# Substitutions in a minibinder against a Paenibacillus substrate-binding domain-containing protein

The target was a substrate-binding domain-containing protein from Paenibacillus, possibly a single domain of it.

Target sequence: MGLKLHLSPTMNPIKIGATPELFTENILPHLSGLKLDTTTYFGDAEQLLELLKEERVDLILTNQRFLTPGIEYVRLMEESFVIVAPMETAVPDFMLLKEKERWLSEQKWISYGLELPIIRRYWKEFFKKGPLINPAHVIPSMDLILKAVEEGAGMSLLPTHILKHQHGTNPRWKIIFEDLKVHNEIFIGFKSKHKHVLVINEFIQRVSEDVRDEPRDVHLASNSH

Starting binder: GLTLEEAILMFRLQMEFLIEAYGDFEKENPGSDSEEVQEERRYYGRVYRRWTDNFIRNVRAAL

Predicted structure:
Amino acid sequence: MGLKLHLSPTMNPIKIGATPELFTENILPHLSGLKLDTTTYFGDAEQLLELLKEERVDLILTNQRFLTPGIEYVRLMEESFVIVAPMETAVPDFMLLKEKERWLSEQKWISYGLELPIIRRYWKEFFKKGPLINPAHVIPSMDLILKAVEEGAGMSLLPTHILKHQHGTNPRWKIIFEDLKVHNEIFIGFKSKHKHVLVINEFIQRVSEDVRDEPRDVHLASNSH
Amino acid sequence: GLTLEEAILMFRLQMEFLIEAYGDFEKENPGSDSEEVQEERRYYGRVYRRWTDNFIRNVRAAL
């Protein structure tokens, strides 16, 4: 039987598939303390799944699970997206939901992609329709989007975790409509046959350490900070 | 500028969103001719014109 023999193999370098954003938030901070060599492959969720199926990576970080025989996922954390606007944006009070949607549709938007990937979800969730928005700028980097917001180029939907790293004494951006958040769960995916491989488990354990400091969002709810 | 393929993709998504929004709006306001409803129809018309004009411009620039 091969299972016992698989307990010995070393995966060094360990091969990691991720999006650049998930790598930056969840893997990059741990590299200096990691005692393994790593090789990273970037791609979207479908590309990463194919790399994992072909064993061209040992694990993937993704916000989409595809139910595929032989692949298991461990939940890592939740991420939340909020609207971030230039600090001086004049945001009306007392908006009905319909008025809020129309006002947002008339603003300048910066999108991660031409297809409005996160903006579409926000509109669907809160307004039950697609966004009537032509993006003023398309910038496929969330860190660069935040800098563009700071320069007054428009507003965007950004994950709250990058906002924590950008606090200065005089921020040039603000969150608007903070109660309206889009949530994603982030998972680590790997082949079921490698479930007990020490390197896989050690990597998962290492990158999971921040989850204790990053609650499921604050939120509102039961756990106050 | 956008490539022809990008212009077509963006326009197709824009029209899908607009058709859905307008269809839902008409279902919610059958036969109404109030000023509020007529203003909303004009809004959808302005969006339609803006997006078709942008599409034509993007296609011309890609050729």

All structures and outcomes here were computed predictions, and none was confirmed by experiment.

## Helix 2 beside target K98 and R102

The starting design served as the first template, the best design so far on which each step was built. Step 1 made Y43→K in the binder's helix 2, where the tyrosine lay against target R102 and L132. The variant was predicted to bind far more weakly and was dropped. It could not be placed reliably on the target, so its contacts were unknown. Losing the ring and putting a positive charge beside R102 probably both hurt.

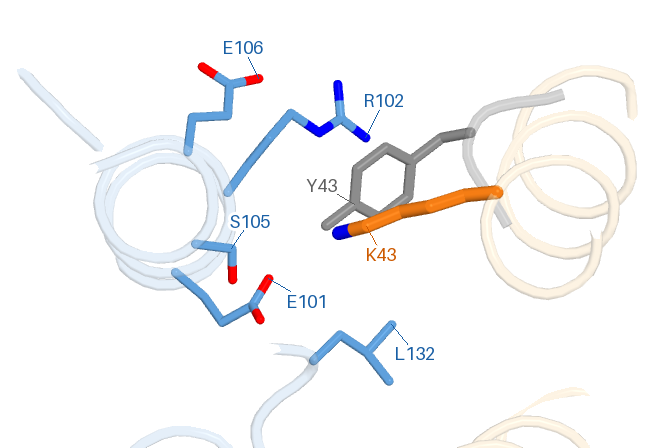
Y43→K, with the old side chain in gray, the new one in orange, and target E101, R102, S105, E106 and L132 in blue. Here and below, any dashes link polar atoms that lie close in one sampled model; the text follows the consensus of the predictions, so the two can differ.

Step 2, E40→Q, replaced a helix 2 glutamate that formed salt bridges with target K98 and R102. Predicted binding worsened, and the template stayed. No dependable binding position emerged. Glutamine has nearly the shape of glutamate without its charge, which suggested that this basic pair favored an acidic partner.

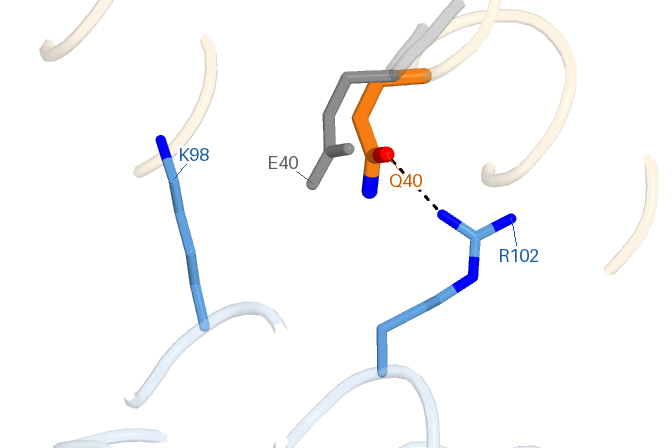
E40→Q beside target K98 and R102.

Step 3 combined F17→I and L18→F in helix 1 with E40→Y. F17 had rested on target R120, G130 and P131, L18 had touched target L132, and E40 had bridged to the basic pair. The set was predicted to destabilize the complex and was discarded. Its placement was uncertain. The missing acid may have been enough, although the reshaped helix 1 side chains could also have contributed.

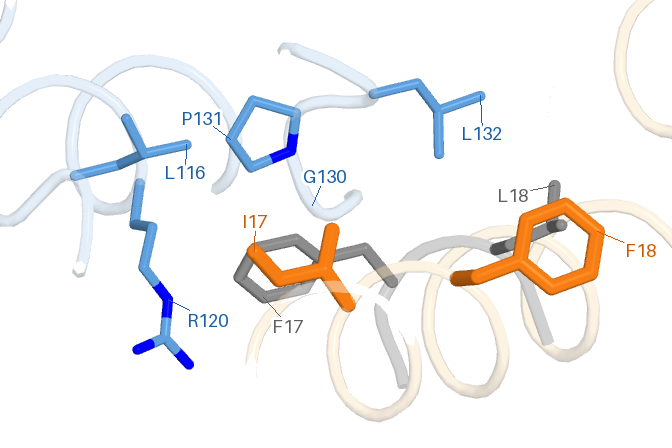
F17→I and L18→F with target L116, R120, G130, P131 and L132.

Step 4 made L9→S, Q14→M and E40→F. In helix 1, L9 had no lasting target contact and Q14 hydrogen-bonded to target N134, while E40 held its salt bridges from helix 2. This variant was predicted to bind much worse and was not kept. Its contacts could not be trusted. Loss of the acid was again a plausible cause, though inseparable from the other substitutions.

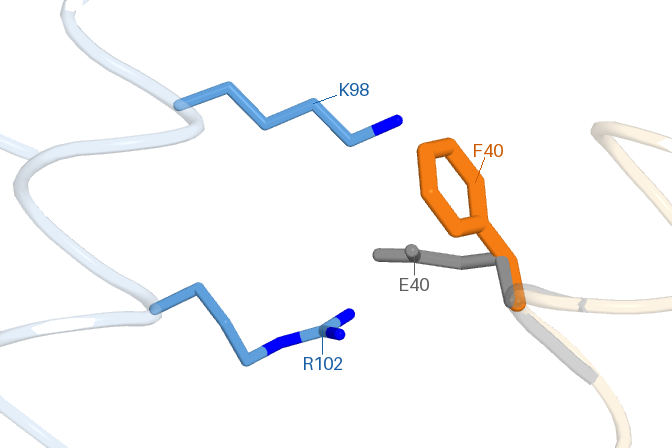
E40→F near target K98 and R102, with the variant laid onto the template's pose.

Step 5 tried Y43→V, putting a short, branched side chain where the ring had met target R102 and L132. Predicted binding fell sharply, so the tyrosine remained. The binder found no convincing position. Since valine is uncharged, repulsion alone was unlikely to explain step 1, and the broad ring itself seemed to matter.

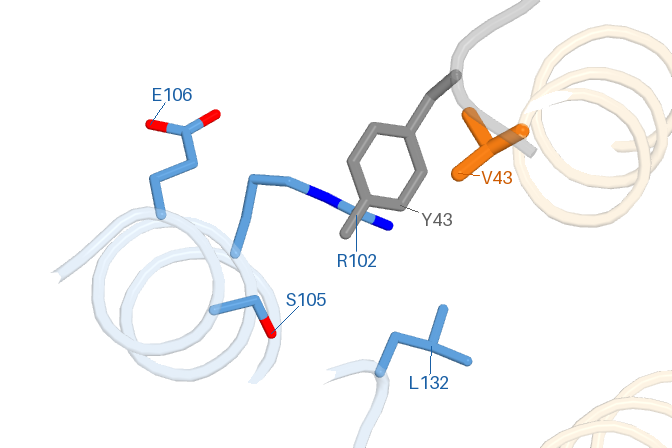
Y43→V with target R102, S105, E106 and L132.

## Helix 1 beside target N134

Step 6, Q14→G, removed the side chain that hydrogen-bonded to target N134. The variant was predicted to bind about as well as the template, which was retained. G14 made no lasting contact, but binder M10 settled against target L114 and binder W51 against target N134, perhaps offsetting the lost bond.

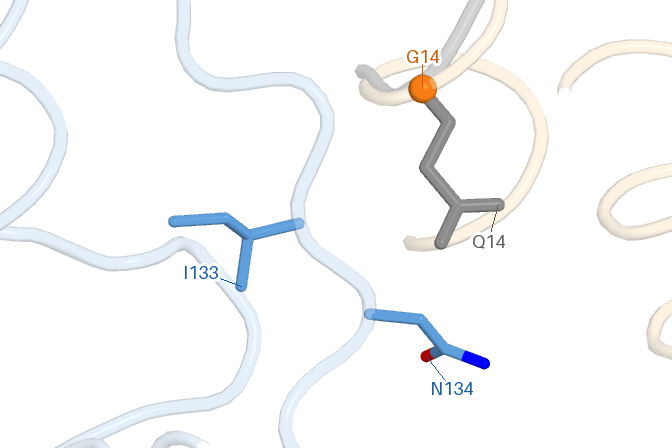
Q14→G beside target I133 and N134.

Step 7, Q14→N, shortened that same partner of target N134 by one carbon. Predicted binding was essentially unchanged, and Q14 stayed. N14 kept the hydrogen bond, and binder W51 again touched N134. Together, the two steps suggested that position 14 did not depend on a long side chain.

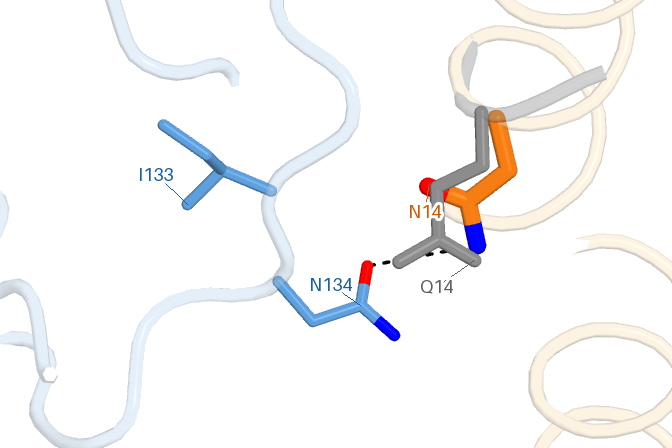
Q14→N beside target I133 and N134.

## Helix 1 along target L114 and E115

Step 8 combined L13→E, A21→G and E40→D. In helix 1, L13 had lain against target E115 and A21 had grazed target K129 and L132, while E40 paired with target K98 and R102. The substitutions were predicted to destabilize the complex greatly and were dropped. No reliable arrangement was found. Because D40 kept the negative charge, likelier causes were repulsion between E13 and target E115, or a helix loosened by glycine.

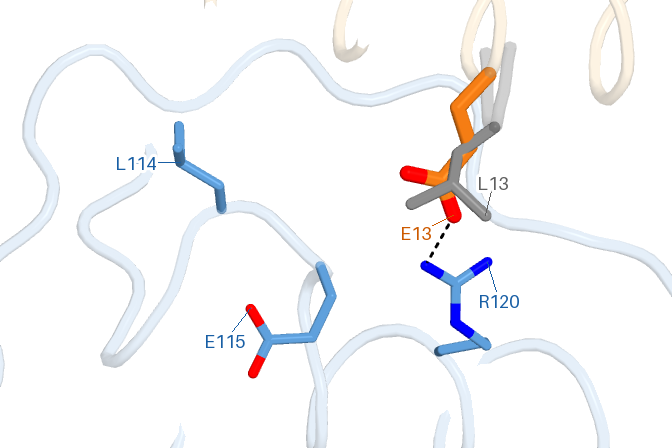
L13→E with target L114, E115 and R120.

Step 9 made E6→Y, Q14→E and Y43→N. E6 in helix 1 had touched target L114, Q14 had bonded to target N134, and Y43 had covered target R102 and L132. Much weaker binding was predicted, leaving the template in place. The new contacts were unresolved. The result fitted the earlier losses of the ring at 43, without ruling out harm from the other substitutions.

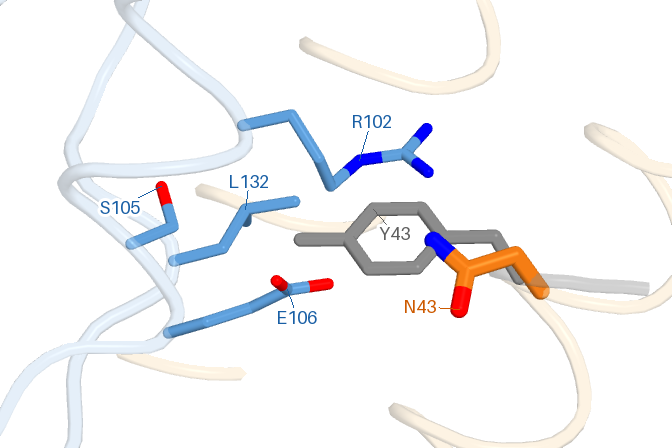
Y43→N near target R102, S105, E106 and L132, with the variant laid onto the template's pose.

Step 10, L9→F, changed a helix 1 leucine that had no consistent contact with the target. The variant was predicted to bind more tightly and became the template. F9 lay against target L114 and E115. The larger ring probably reached nonpolar surface on this loop that leucine had left uncovered.

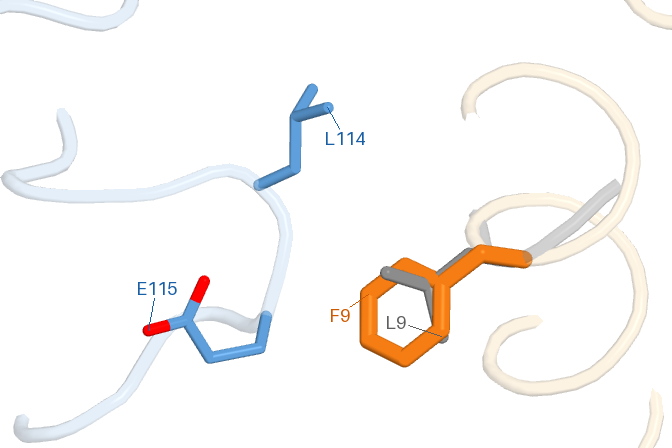
L9→F beside target L114 and E115.

## Both helices along the target loop from G130 to N134

Step 11 combined F17→L, R50→F and W51→T. F17 had rested on target R120, G130 and P131. In helix 2, R50 had no regular partner, and W51 lay on target L132 and I133. The variant was predicted to bind far worse and was set aside. Its position was too uncertain to give contacts. Lost packing along the loop was one possibility, but no single substitution could be blamed.

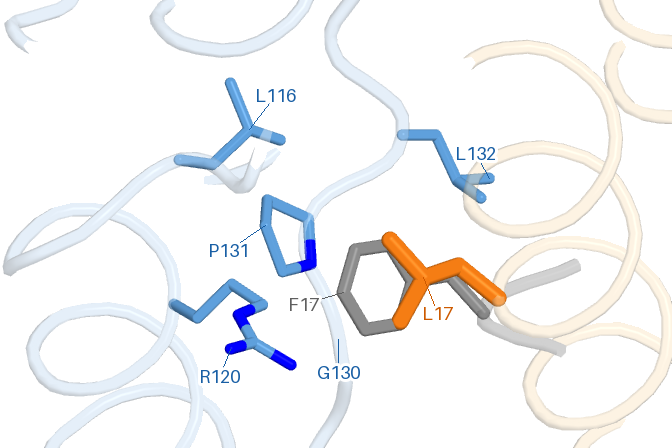
F17→L with target L116, R120, G130, P131 and L132.

Step 12 made E20→N, Y43→W and N54→M. In this template, E20 in helix 1 only brushed target K128, K129 and G130. In helix 2, Y43 met target R102 and L132, and N54 lightly touched target N134. Predicted binding weakened, and the set was not adopted. N20 had no lasting contact, W43 kept the tyrosine's partners and hydrogen-bonded to target E106, and M54 leaned on N134. These contacts did not readily explain the decline.

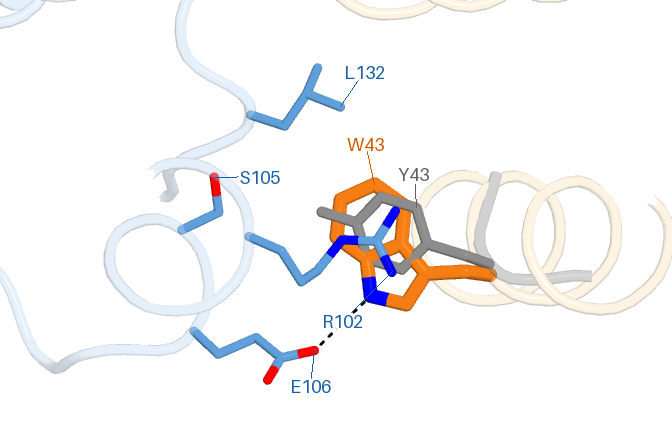
Y43→W with target R102, S105, E106 and L132.

Step 13, F17→N, put a small polar residue in place of the ring that touched target R120, G130 and P131. The complex was predicted to be about as stable as before, and F17 stayed. N17 lost R120 but still met G130 and P131, and it hydrogen-bonded to the backbone of P131. That bond may have compensated for the smaller packing surface.

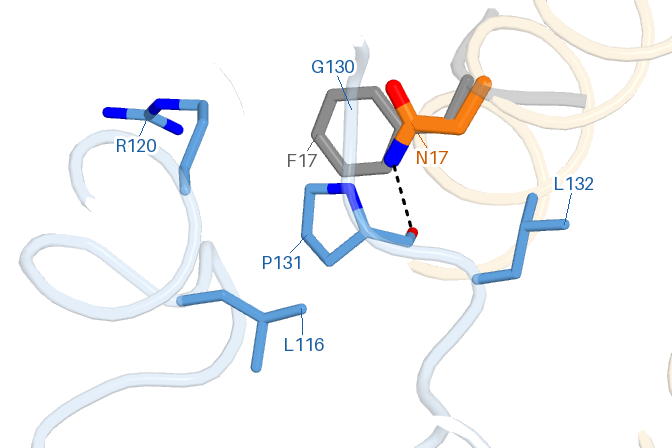
F17→N with target L116, R120, G130, P131 and L132.

Step 14 joined F17→N with W51→N and N54→R. F17 had the contacts just described, W51 covered target L132 and I133, and N54 grazed target N134. Predicted binding hardly differed, so the template was kept. N17 repeated its backbone bond, N51 hydrogen-bonded to N134 and R54 lay against it, while binder Y43 lost touch with L132. Polar contacts with the loop apparently could stand in for the rings at 17 and 51.

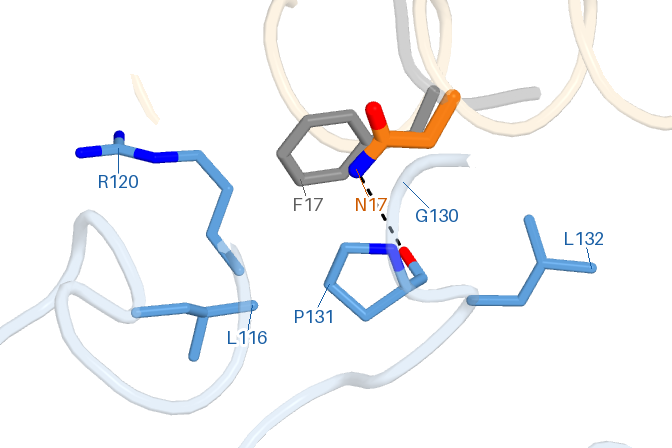
F17→N in the step 14 variant, with target L116, R120, G130, P131 and L132.

Step 15 paired M10→L with W51→F. M10 in helix 1 had only skimmed target L114 and N134, and W51 had rested on target L132 and I133. The pair was predicted to stabilize the complex and entered the template. L10 sat against L114, and F51 kept the tryptophan's partners. Elsewhere in the binder, Q14 bonded to the I133 backbone, N54 closed on N134, and Y43 left L132. The more compact side chains may have let the helices seat better, though neither was tested alone.

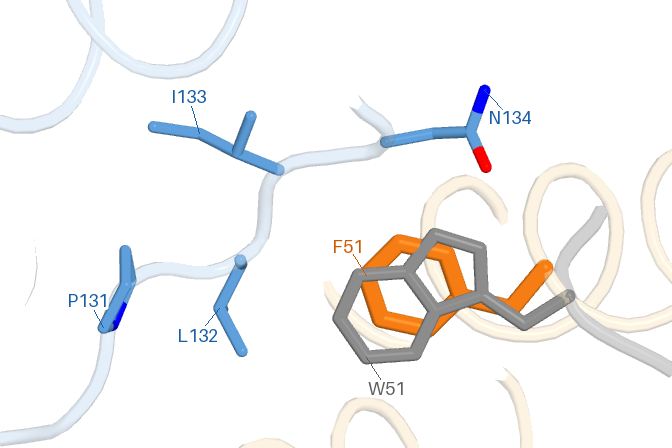
W51→F with target P131, L132, I133 and N134.

## Between the target's basic pair and its L132 loop

Step 16 made G23→S, E40→D and N58→R. Neither G23 in helix 1 nor N58 in helix 2 had a consistent target contact, while E40 bridged to target K98 and R102. The variant was predicted to bind better, and all three substitutions were carried forward. S23 remained without a partner, D40 kept both salt bridges, and R58 hydrogen-bonded to target N134. Binder E36 gained a salt bridge to K98, binder R46 no longer sat near the like-charged R102, and binder N54 lost its packing against N134. Better charge matching and the new bond probably helped, but their shares were unknown.

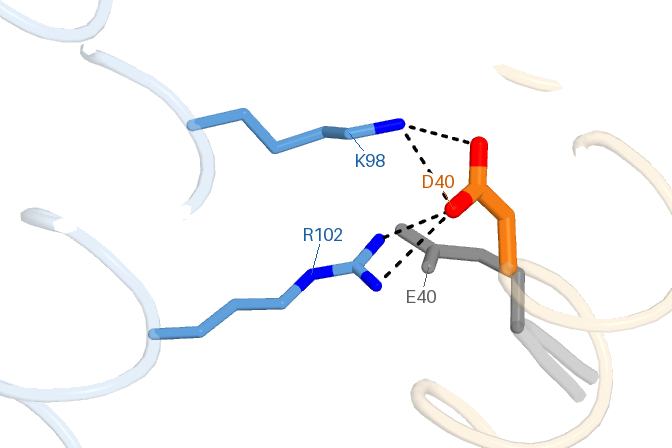
E40→D beside target K98 and R102.

Step 17 combined F17→P, L18→K and F51→V. F17 had met target R120, G130 and P131, L18 had touched target L132, and F51 had covered target L132 and I133. A large loss of binding was predicted, and the template stood. The variant had no trustworthy placement. Proline may have disrupted helix 1, while a charged lysine and a small valine probably suited the nonpolar L132 poorly.

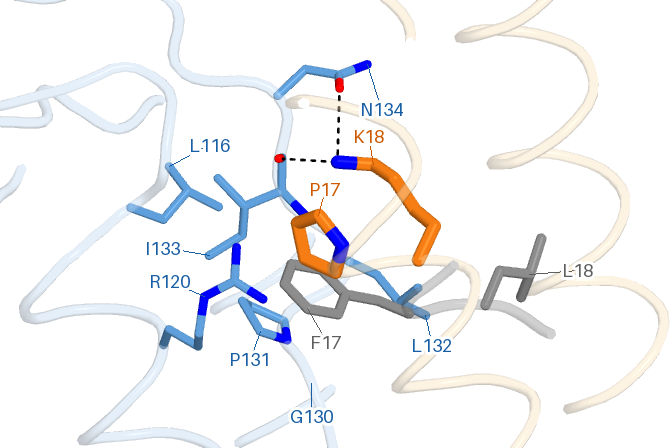
F17→P and L18→K with target L116, R120, G130, P131, L132, I133 and N134.

## The whole interface

The best design came from step 16 and carried L9→F, M10→L, G23→S, E40→D, W51→F and N58→R. It was predicted to bind far more tightly than the starting design.

Final binder: GLTLEEAIFLFRLQMEFLIEAYSDFEKENPGSDSEEVQEDRRYYGRVYRRFTDNFIRRVRAAL

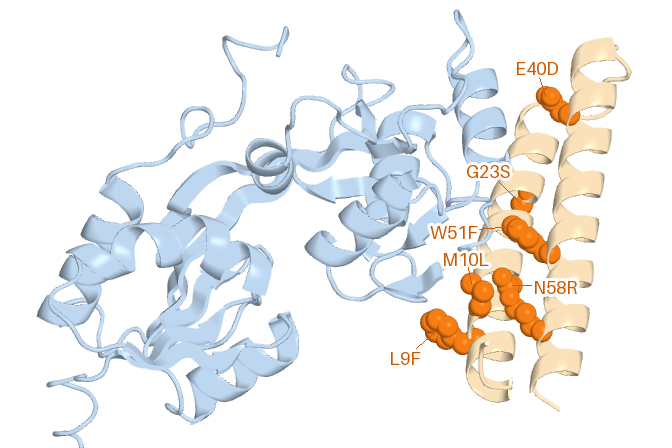
The final complex, with the target in pale blue, the binder in pale orange, and side chains that differ from the start as orange spheres.

Opposite target K98 and R102, the predictions favored negative charge, supplied by glutamate or aspartate at binder position 40 and joined in the final design by E36. They also favored tyrosine at 43, lying against R102. Along target L114 to L116, they favored nonpolar helix 1 side chains at 9, 10 and 13, with F9 the only gain isolated to one substitution.

Around target L132 and I133, the favored surface was a hydrophobic cluster of binder L18, Y44, V47 and F51 with a polar rim. In the final model, binder Q14 and R50 bonded to the loop's backbone, and binder N54 and R58 to target N134. This region allowed some freedom: position 14 tolerated glycine or asparagine, and position 17 accepted either phenylalanine or a backbone-bonding asparagine.

The predictions argued most clearly against neutralizing position 40 or replacing the ring at 43 with a small or positive side chain. On the weaker evidence of combined substitutions, they also disfavored an acid at 13, a positive charge at 18 and proline within helix 1.